Replacements in a minibinder against a Thiopseudomonas alkaliphila Roadblock/LAMTOR2 protein

The target is a Roadblock/LAMTOR2 domain-containing protein from Thiopseudomonas alkaliphila.

Target sequence: MLNYQLTKGSYIYPTPAGAYYAVTNKQKDAARNFLITLMSCNQSPELTEETLCELSGMALEDTLILLERLQSSGLVQAINEPIDVIQLSLEDALPSLLQRLSGSEKALLADENGFYLSSYGFHHESSEELAGLAAELSKLQERYVGLLTGNLNYQSCAIGVINAAGHSDIGFWPMHVGQQHFILVLSGTPQLNKNSLVELVWLLINRYGTEK

Starting binder sequence: GRIEVRRNHGVEPDEDGNEERYVLEQIREYDDDGEVERQIVRVYLEDEDGNLEFVEEKTREFPR

A model of the two together, with the target as the first chain:
């Protein structure tokens, strides 16, 4: 039995896990489409039957089933006040977002072609080299995504340098936004359960996620 | 031949470990086969008002 209560004055907002799920691969599914549509808005939508059906593109019964799955999987949450997408330009927002996503405060956002959009904490020469490495690794990740996340059912196809203690020294996390293939490069412990990940993904989807 | 231009913003540590904002302007020129033929990278330091001070330019050619 579905036990959803829709409450006036409540708004739907993704969790960090939901934001990551939205971009972790290119495969279309109802949950991913819902999360992408949610983060295409300028403001967190009100939690109403009409709004939920607009986000899902489905009839109400199927939408409520999807919502239950998203909530039970920890991909969405209800909040008491609406939250706007970041009003700063991508260029201004990215450095501080990247800083907060890395346990060592060194991170960059690269594309598949060896450029990076922003970097925090690395010297710029290192950022250039890391962006090149990210592009090379992204080809491997894409080639083997079916094995890693399909056959072996791992949560991601991220690749990293692991030290002798088994901890990440640096990790390369693919993110797919619209037609863009980004790689989030995080030194030290990845901080992917931070709200900064939601803010980053929402900003990227608002900039790159809709093709006109 | 296609040309791709990007302007990136970053923060790096200076010699004393303090935050130093920079802008990287990256230009890639591609041949007809889609391979990179030439890359130009310009580095600028950015002050708190957004003014840019040129630091360096590097050009790399990629022979076929």

All structures and binding effects here are computed, and none has been checked by experiment.

Round 1. With threonine in place of the binder's Asn8, predicted binding is stronger than for the starting design. Both residues, sitting in the binder's first strand, hydrogen bond to the backbone of target Tyr116 and rest against Tyr116 and Leu117, so the contacts don't explain the gain. Threonine is compact and favors strands, which may suit a position so close to the target's backbone. This design becomes the template, the best so far and the base for the next replacement.

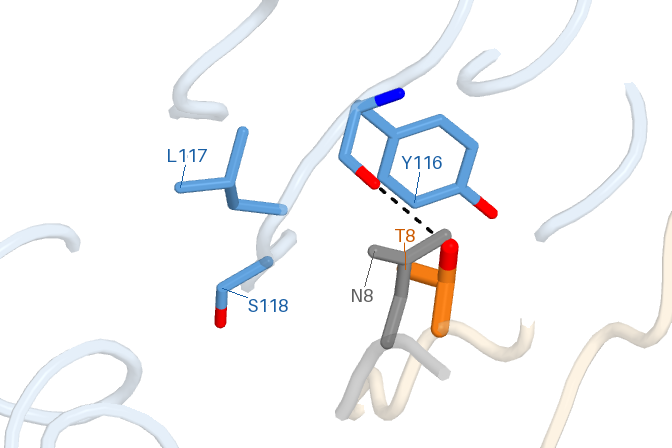
Threonine in place of Asn8 near target Tyr116, Leu117 and Ser118, with the old side chain in gray, the new one in orange and target residues in blue. These views use one predicted model apiece and draw its polar contacts as dashes; the text follows the consensus of the predictions, so the two can differ.

Round 2. Putting aspartate in place of Gly10 seems to hurt predicted binding badly. The glycine, also in the first strand, only grazes target Ser119, whereas aspartate lies against target Tyr116 and hydrogen bonds to it. Its neighbors shift, though: binder Pro13 moves from target His123 to Tyr120, and binder Glu12 stops packing against target His124. My reading is that there is little room here for a side chain, particularly a charged one. Gly10 stays.

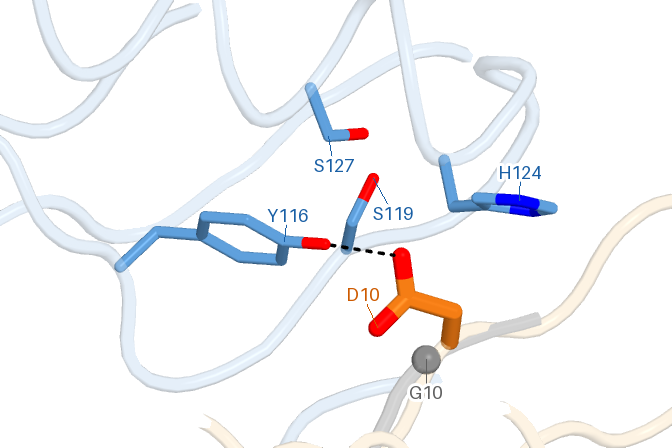
Aspartate in place of Gly10, with target Tyr116, Ser119, His124 and Ser127.

Round 3. With lysine in place of Leu24, the modeled association with the target seems to deteriorate. Leucine, in the second strand, lies against target Tyr116 and Glu128. Lysine keeps those contacts and adds hydrogen bonds to Tyr116 and the His124 backbone, plus a salt bridge to Glu128. However, binder Lys58 loses its own bridge to Glu128. The new charge probably just takes over an existing partner while paying to shed water, so the template keeps leucine.

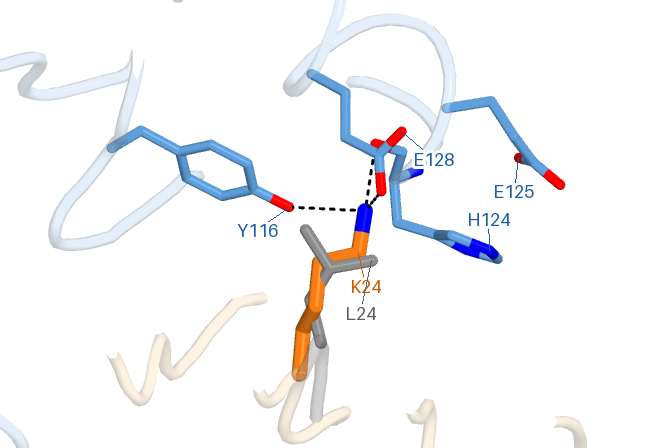
Lysine in place of Leu24, with target Tyr116, His124, Glu125 and Glu128.

Round 4. Once arginine is introduced in place of Lys58, the predicted interaction strengthens. From the fourth strand, lysine forms a salt bridge with target Glu128 alone, while arginine also reaches Glu125. Its broad guanidinium group seems well suited to spanning these acidic residues on the target's helix. Arg58 joins Thr8 in the template.

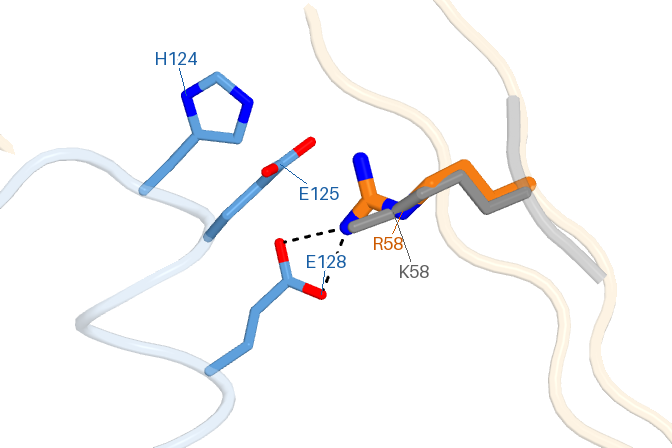
Arginine in place of Lys58, with target His124, Glu125 and Glu128.

Round 5. With arginine in place of Tyr22, computed binding is far weaker than for the template. This second-strand tyrosine hydrogen bonds to target Tyr116 and packs against His124. Arginine still meets His124 but lacks the hydrogen bond, and binder Leu24 slides from Tyr116 to His124. A flexible, charged chain is presumably a poor substitute for a rigid ring between these aromatic target residues. Tyr22 is retained.

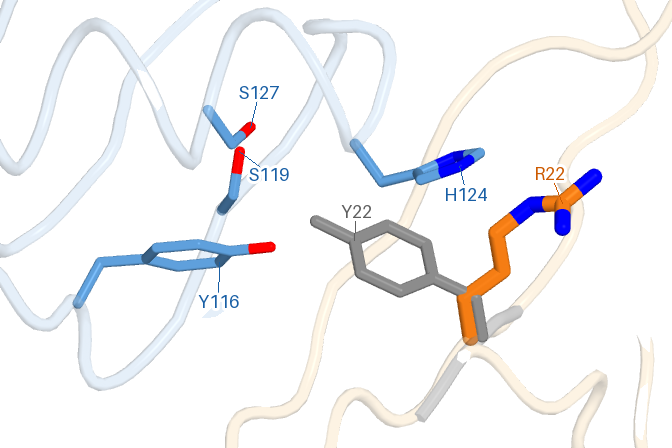
Arginine in place of Tyr22, with target Tyr116, Ser119, His124 and Ser127.

Round 6. Isoleucine in place of Arg58 seems to hurt in the prediction. The salt bridges to target Glu125 and Glu128 disappear, and isoleucine finds no lasting contact of its own. Together with round 4, this suggests that reach and positive charge are what count here. The template keeps arginine.

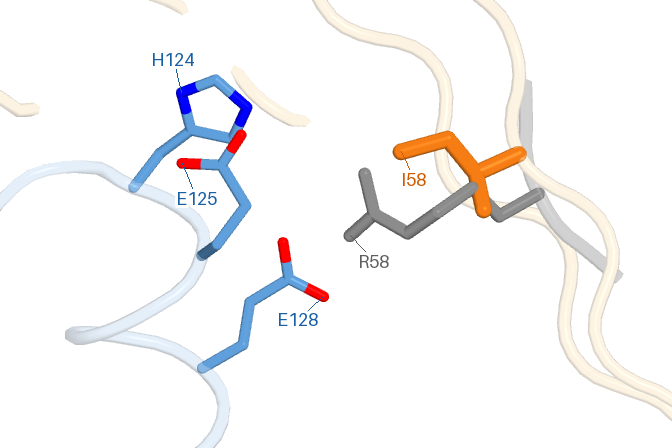
Isoleucine in place of Arg58, with target His124, Glu125 and Glu128.

Round 7. With methionine in place of Tyr22, the predicted association deteriorates sharply. Methionine cannot reproduce the hydrogen bond to target Tyr116 and only brushes His124, while binder Leu24 shifts as it did in round 5. Since an uncharged replacement also fares poorly, arginine's charge is unlikely to be the whole explanation there. The position appears to need tyrosine's ring, its hydroxyl or both, and the template is unchanged.

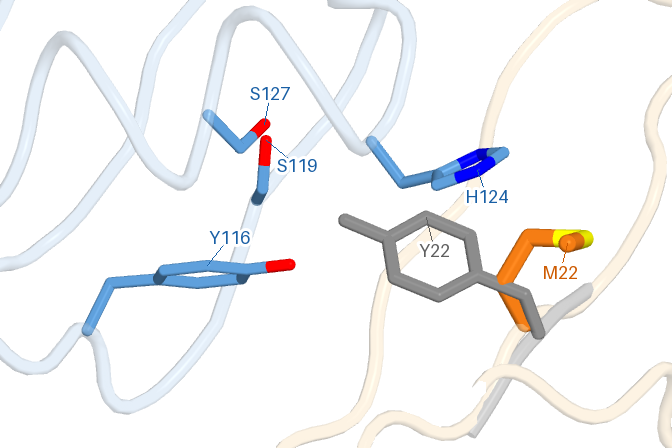
Methionine in place of Tyr22, with target Tyr116, Ser119, His124 and Ser127.

Round 8. Once glutamate is introduced in place of His9, the modeled interaction persists essentially unaltered. The first-strand histidine leans on target Glu91. Glutamate gives that up and makes only glancing contact with the target strand from Leu117 to Ser119. The Glu91 contact therefore seems to be worth little, but with nothing gained, His9 stays.

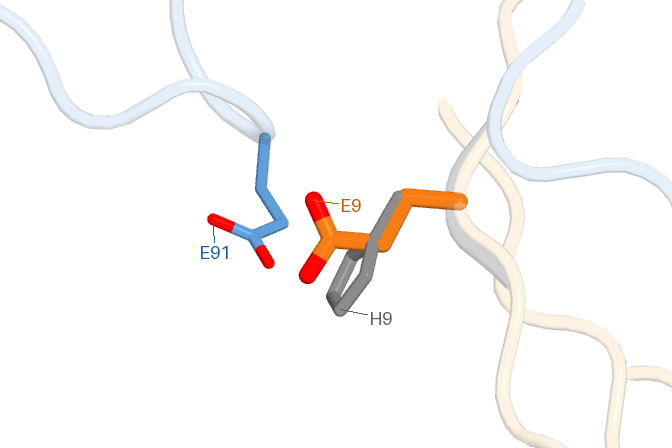
Glutamate in place of His9, with target Glu91.

Round 9. With serine in place of Pro13, binding is predicted to be weaker than for the template. Proline, in the first strand, nestles against the target's loop at Gly121 and His123, whereas serine merely skims Gly121. The ring likely supplies both a nonpolar surface and backbone rigidity that serine lacks. Proline is kept.

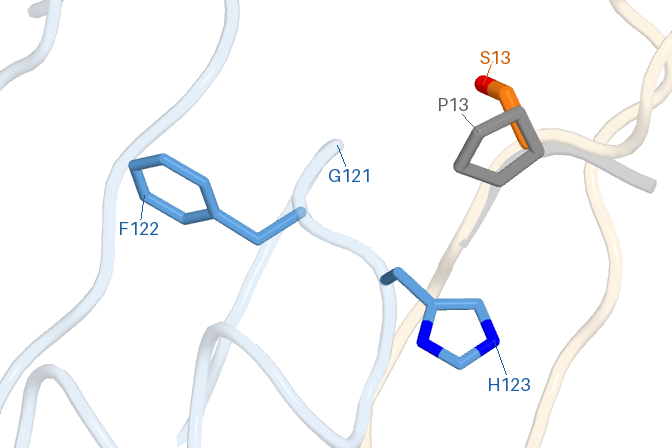
Serine in place of Pro13, with target Gly121, Phe122 and His123.

Round 10. Leucine in place of Glu4 seems to hurt computed binding. Glutamate, early in the first strand, rests on target Phe115. Leucine does too, and also touches Asn113, while binder Gln26, Arg28 and Tyr30 pick up contacts with target Asn113 or Gly114. These additions don't account for a loss, but they show that a greasier residue beside a phenylalanine is no guarantee of improvement. Glu4 remains.

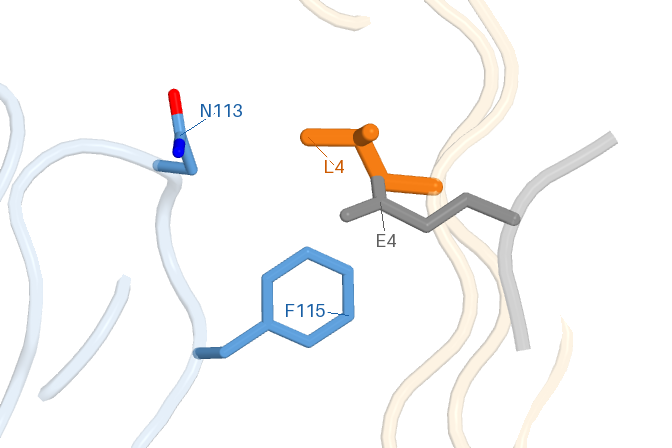
Leucine in place of Glu4, with target Asn113 and Phe115.

Round 11. With serine in place of Thr8, the predicted association seems to improve. Serine keeps threonine's hydrogen bond to the backbone of target Tyr116 and still lies against that residue, but no longer against Leu117. Next door, binder His9 gains backbone-to-backbone hydrogen bonds with target Leu117 and Ser119. Some contacts go, including the hydrogen bond from binder Glu56 to target His124. Removing the methyl group plausibly lets the binder and target strands pair more closely, and Ser8 goes into the template.

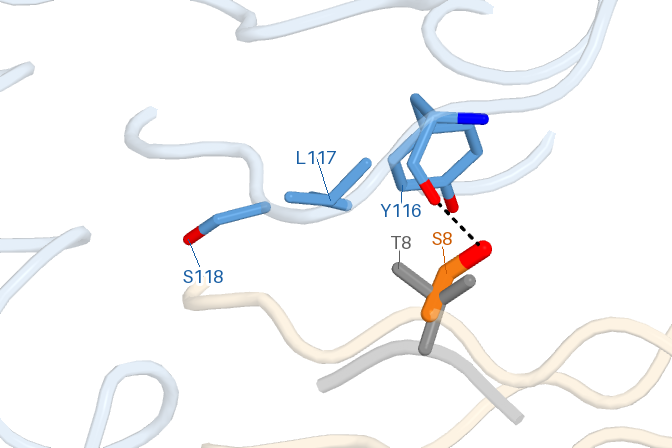
Serine in place of Thr8, with target Tyr116, Leu117 and Ser118.

Round 12. Once tyrosine is introduced in place of Glu12, the computed interaction holds about steady. From the first strand, glutamate touches target His123 and His124 and hydrogen bonds to the side chain and backbone of His124. Tyrosine instead lies along the loop from Gly121 to His123. Binder Tyr22 also trades its hydrogen bond to target Tyr116 for one to the Phe122 backbone, so that particular bond may be replaceable. Gains and losses apparently cancel, and Glu12 stays.

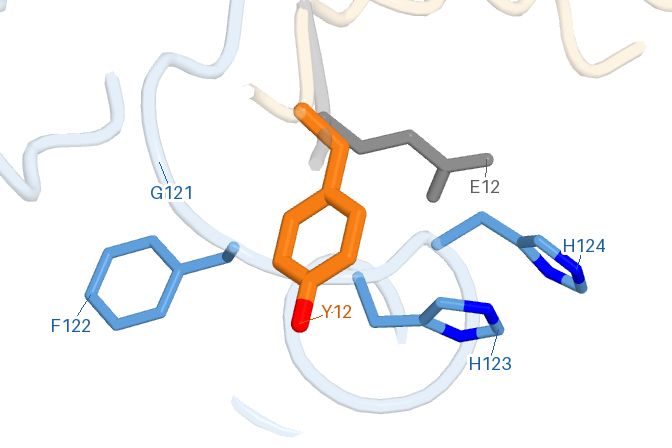
Tyrosine in place of Glu12, with target Gly121, Phe122, His123 and His124.

Round 13. With alanine in place of Ser8, predicted binding is about the same as for the template. Alanine still sits against target Tyr116 but has no hydroxyl to bond to its backbone. Across asparagine, threonine, serine and alanine, small size thus seems to matter more than that hydrogen bond. Binder Arg58 also loses its bridge to target Glu125 at no evident net cost, a reason not to overrate that single contact. The template keeps serine.

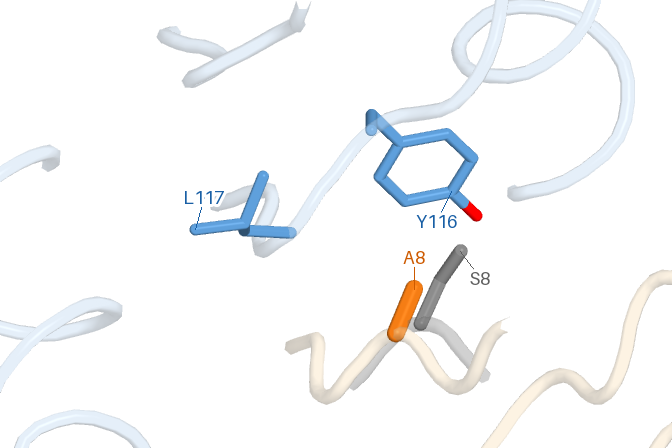
Alanine in place of Ser8, with target Tyr116 and Leu117.

Round 14. Leucine in place of His9 seems to do nothing to modeled binding. It drops the hydrogen bond that histidine now makes to target Glu91, but still touches Glu91 and preserves the backbone's hydrogen bonds to Leu117, Ser118 and Ser119. As in round 8, the identity of this side chain appears unimportant. His9 is retained.

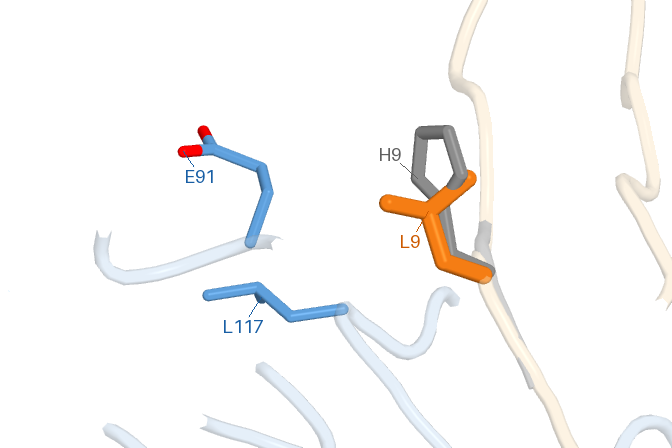
Leucine in place of His9, with target Glu91 and Leu117.

Round 15. With alanine in place of Arg7, the predicted association seems to hold. Either residue at this first-strand position makes only marginal contact with target Tyr116, so arginine's length and charge probably contribute little to the interface. The template is left as it is.

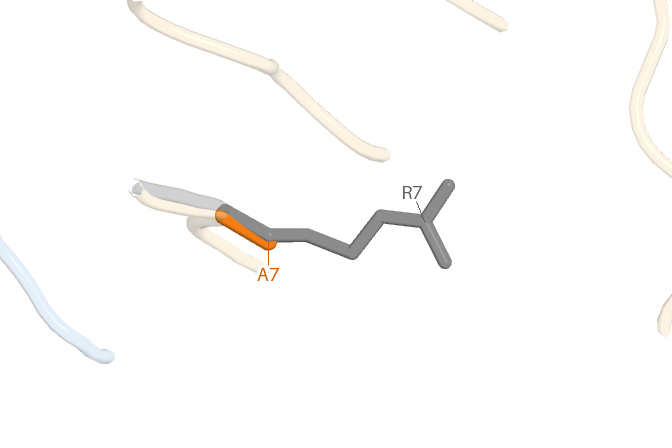
Close-up of alanine in place of the binder's Arg7.

The best design overall is the one from round 11, with serine in place of Asn8 and arginine in place of Lys58. It is predicted to bind far better than the starting design, with a confidently modeled interface.

Final binder sequence: GRIEVRRSHGVEPDEDGNEERYVLEQIREYDDDGEVERQIVRVYLEDEDGNLEFVEERTREFPR

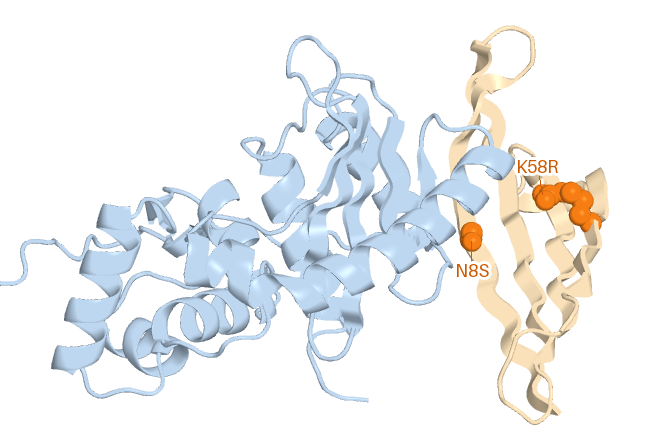
The final complex, with the target in pale blue, the binder in pale orange and the side chains that differ from the start as orange spheres.

The predictions favor a binder whose first strand pairs closely with the target from Leu117 to Gly121, through the backbones of binder His9 and Val11. That pairing seems to suit serine or alanine at position 8 and glycine rather than aspartate at 10. Beside it, the models prefer binder Pro13 against target His123, Tyr22 between target Tyr116 and His124, Leu24 against His124 and Glu128, and Arg58 facing Glu125 and Glu128. Binder positions 7, 9 and 12 tolerate the alternatives tried.

The changes to avoid, by these predictions, are crowding the paired strand, giving up the ring of Pro13 or Tyr22, removing the positive charge at 58, adding a competing lysine at 24, and putting leucine in place of Glu4 beside target Phe115. Added contacts alone are a poor guide on this surface, where several replacements gain them and still weaken predicted binding.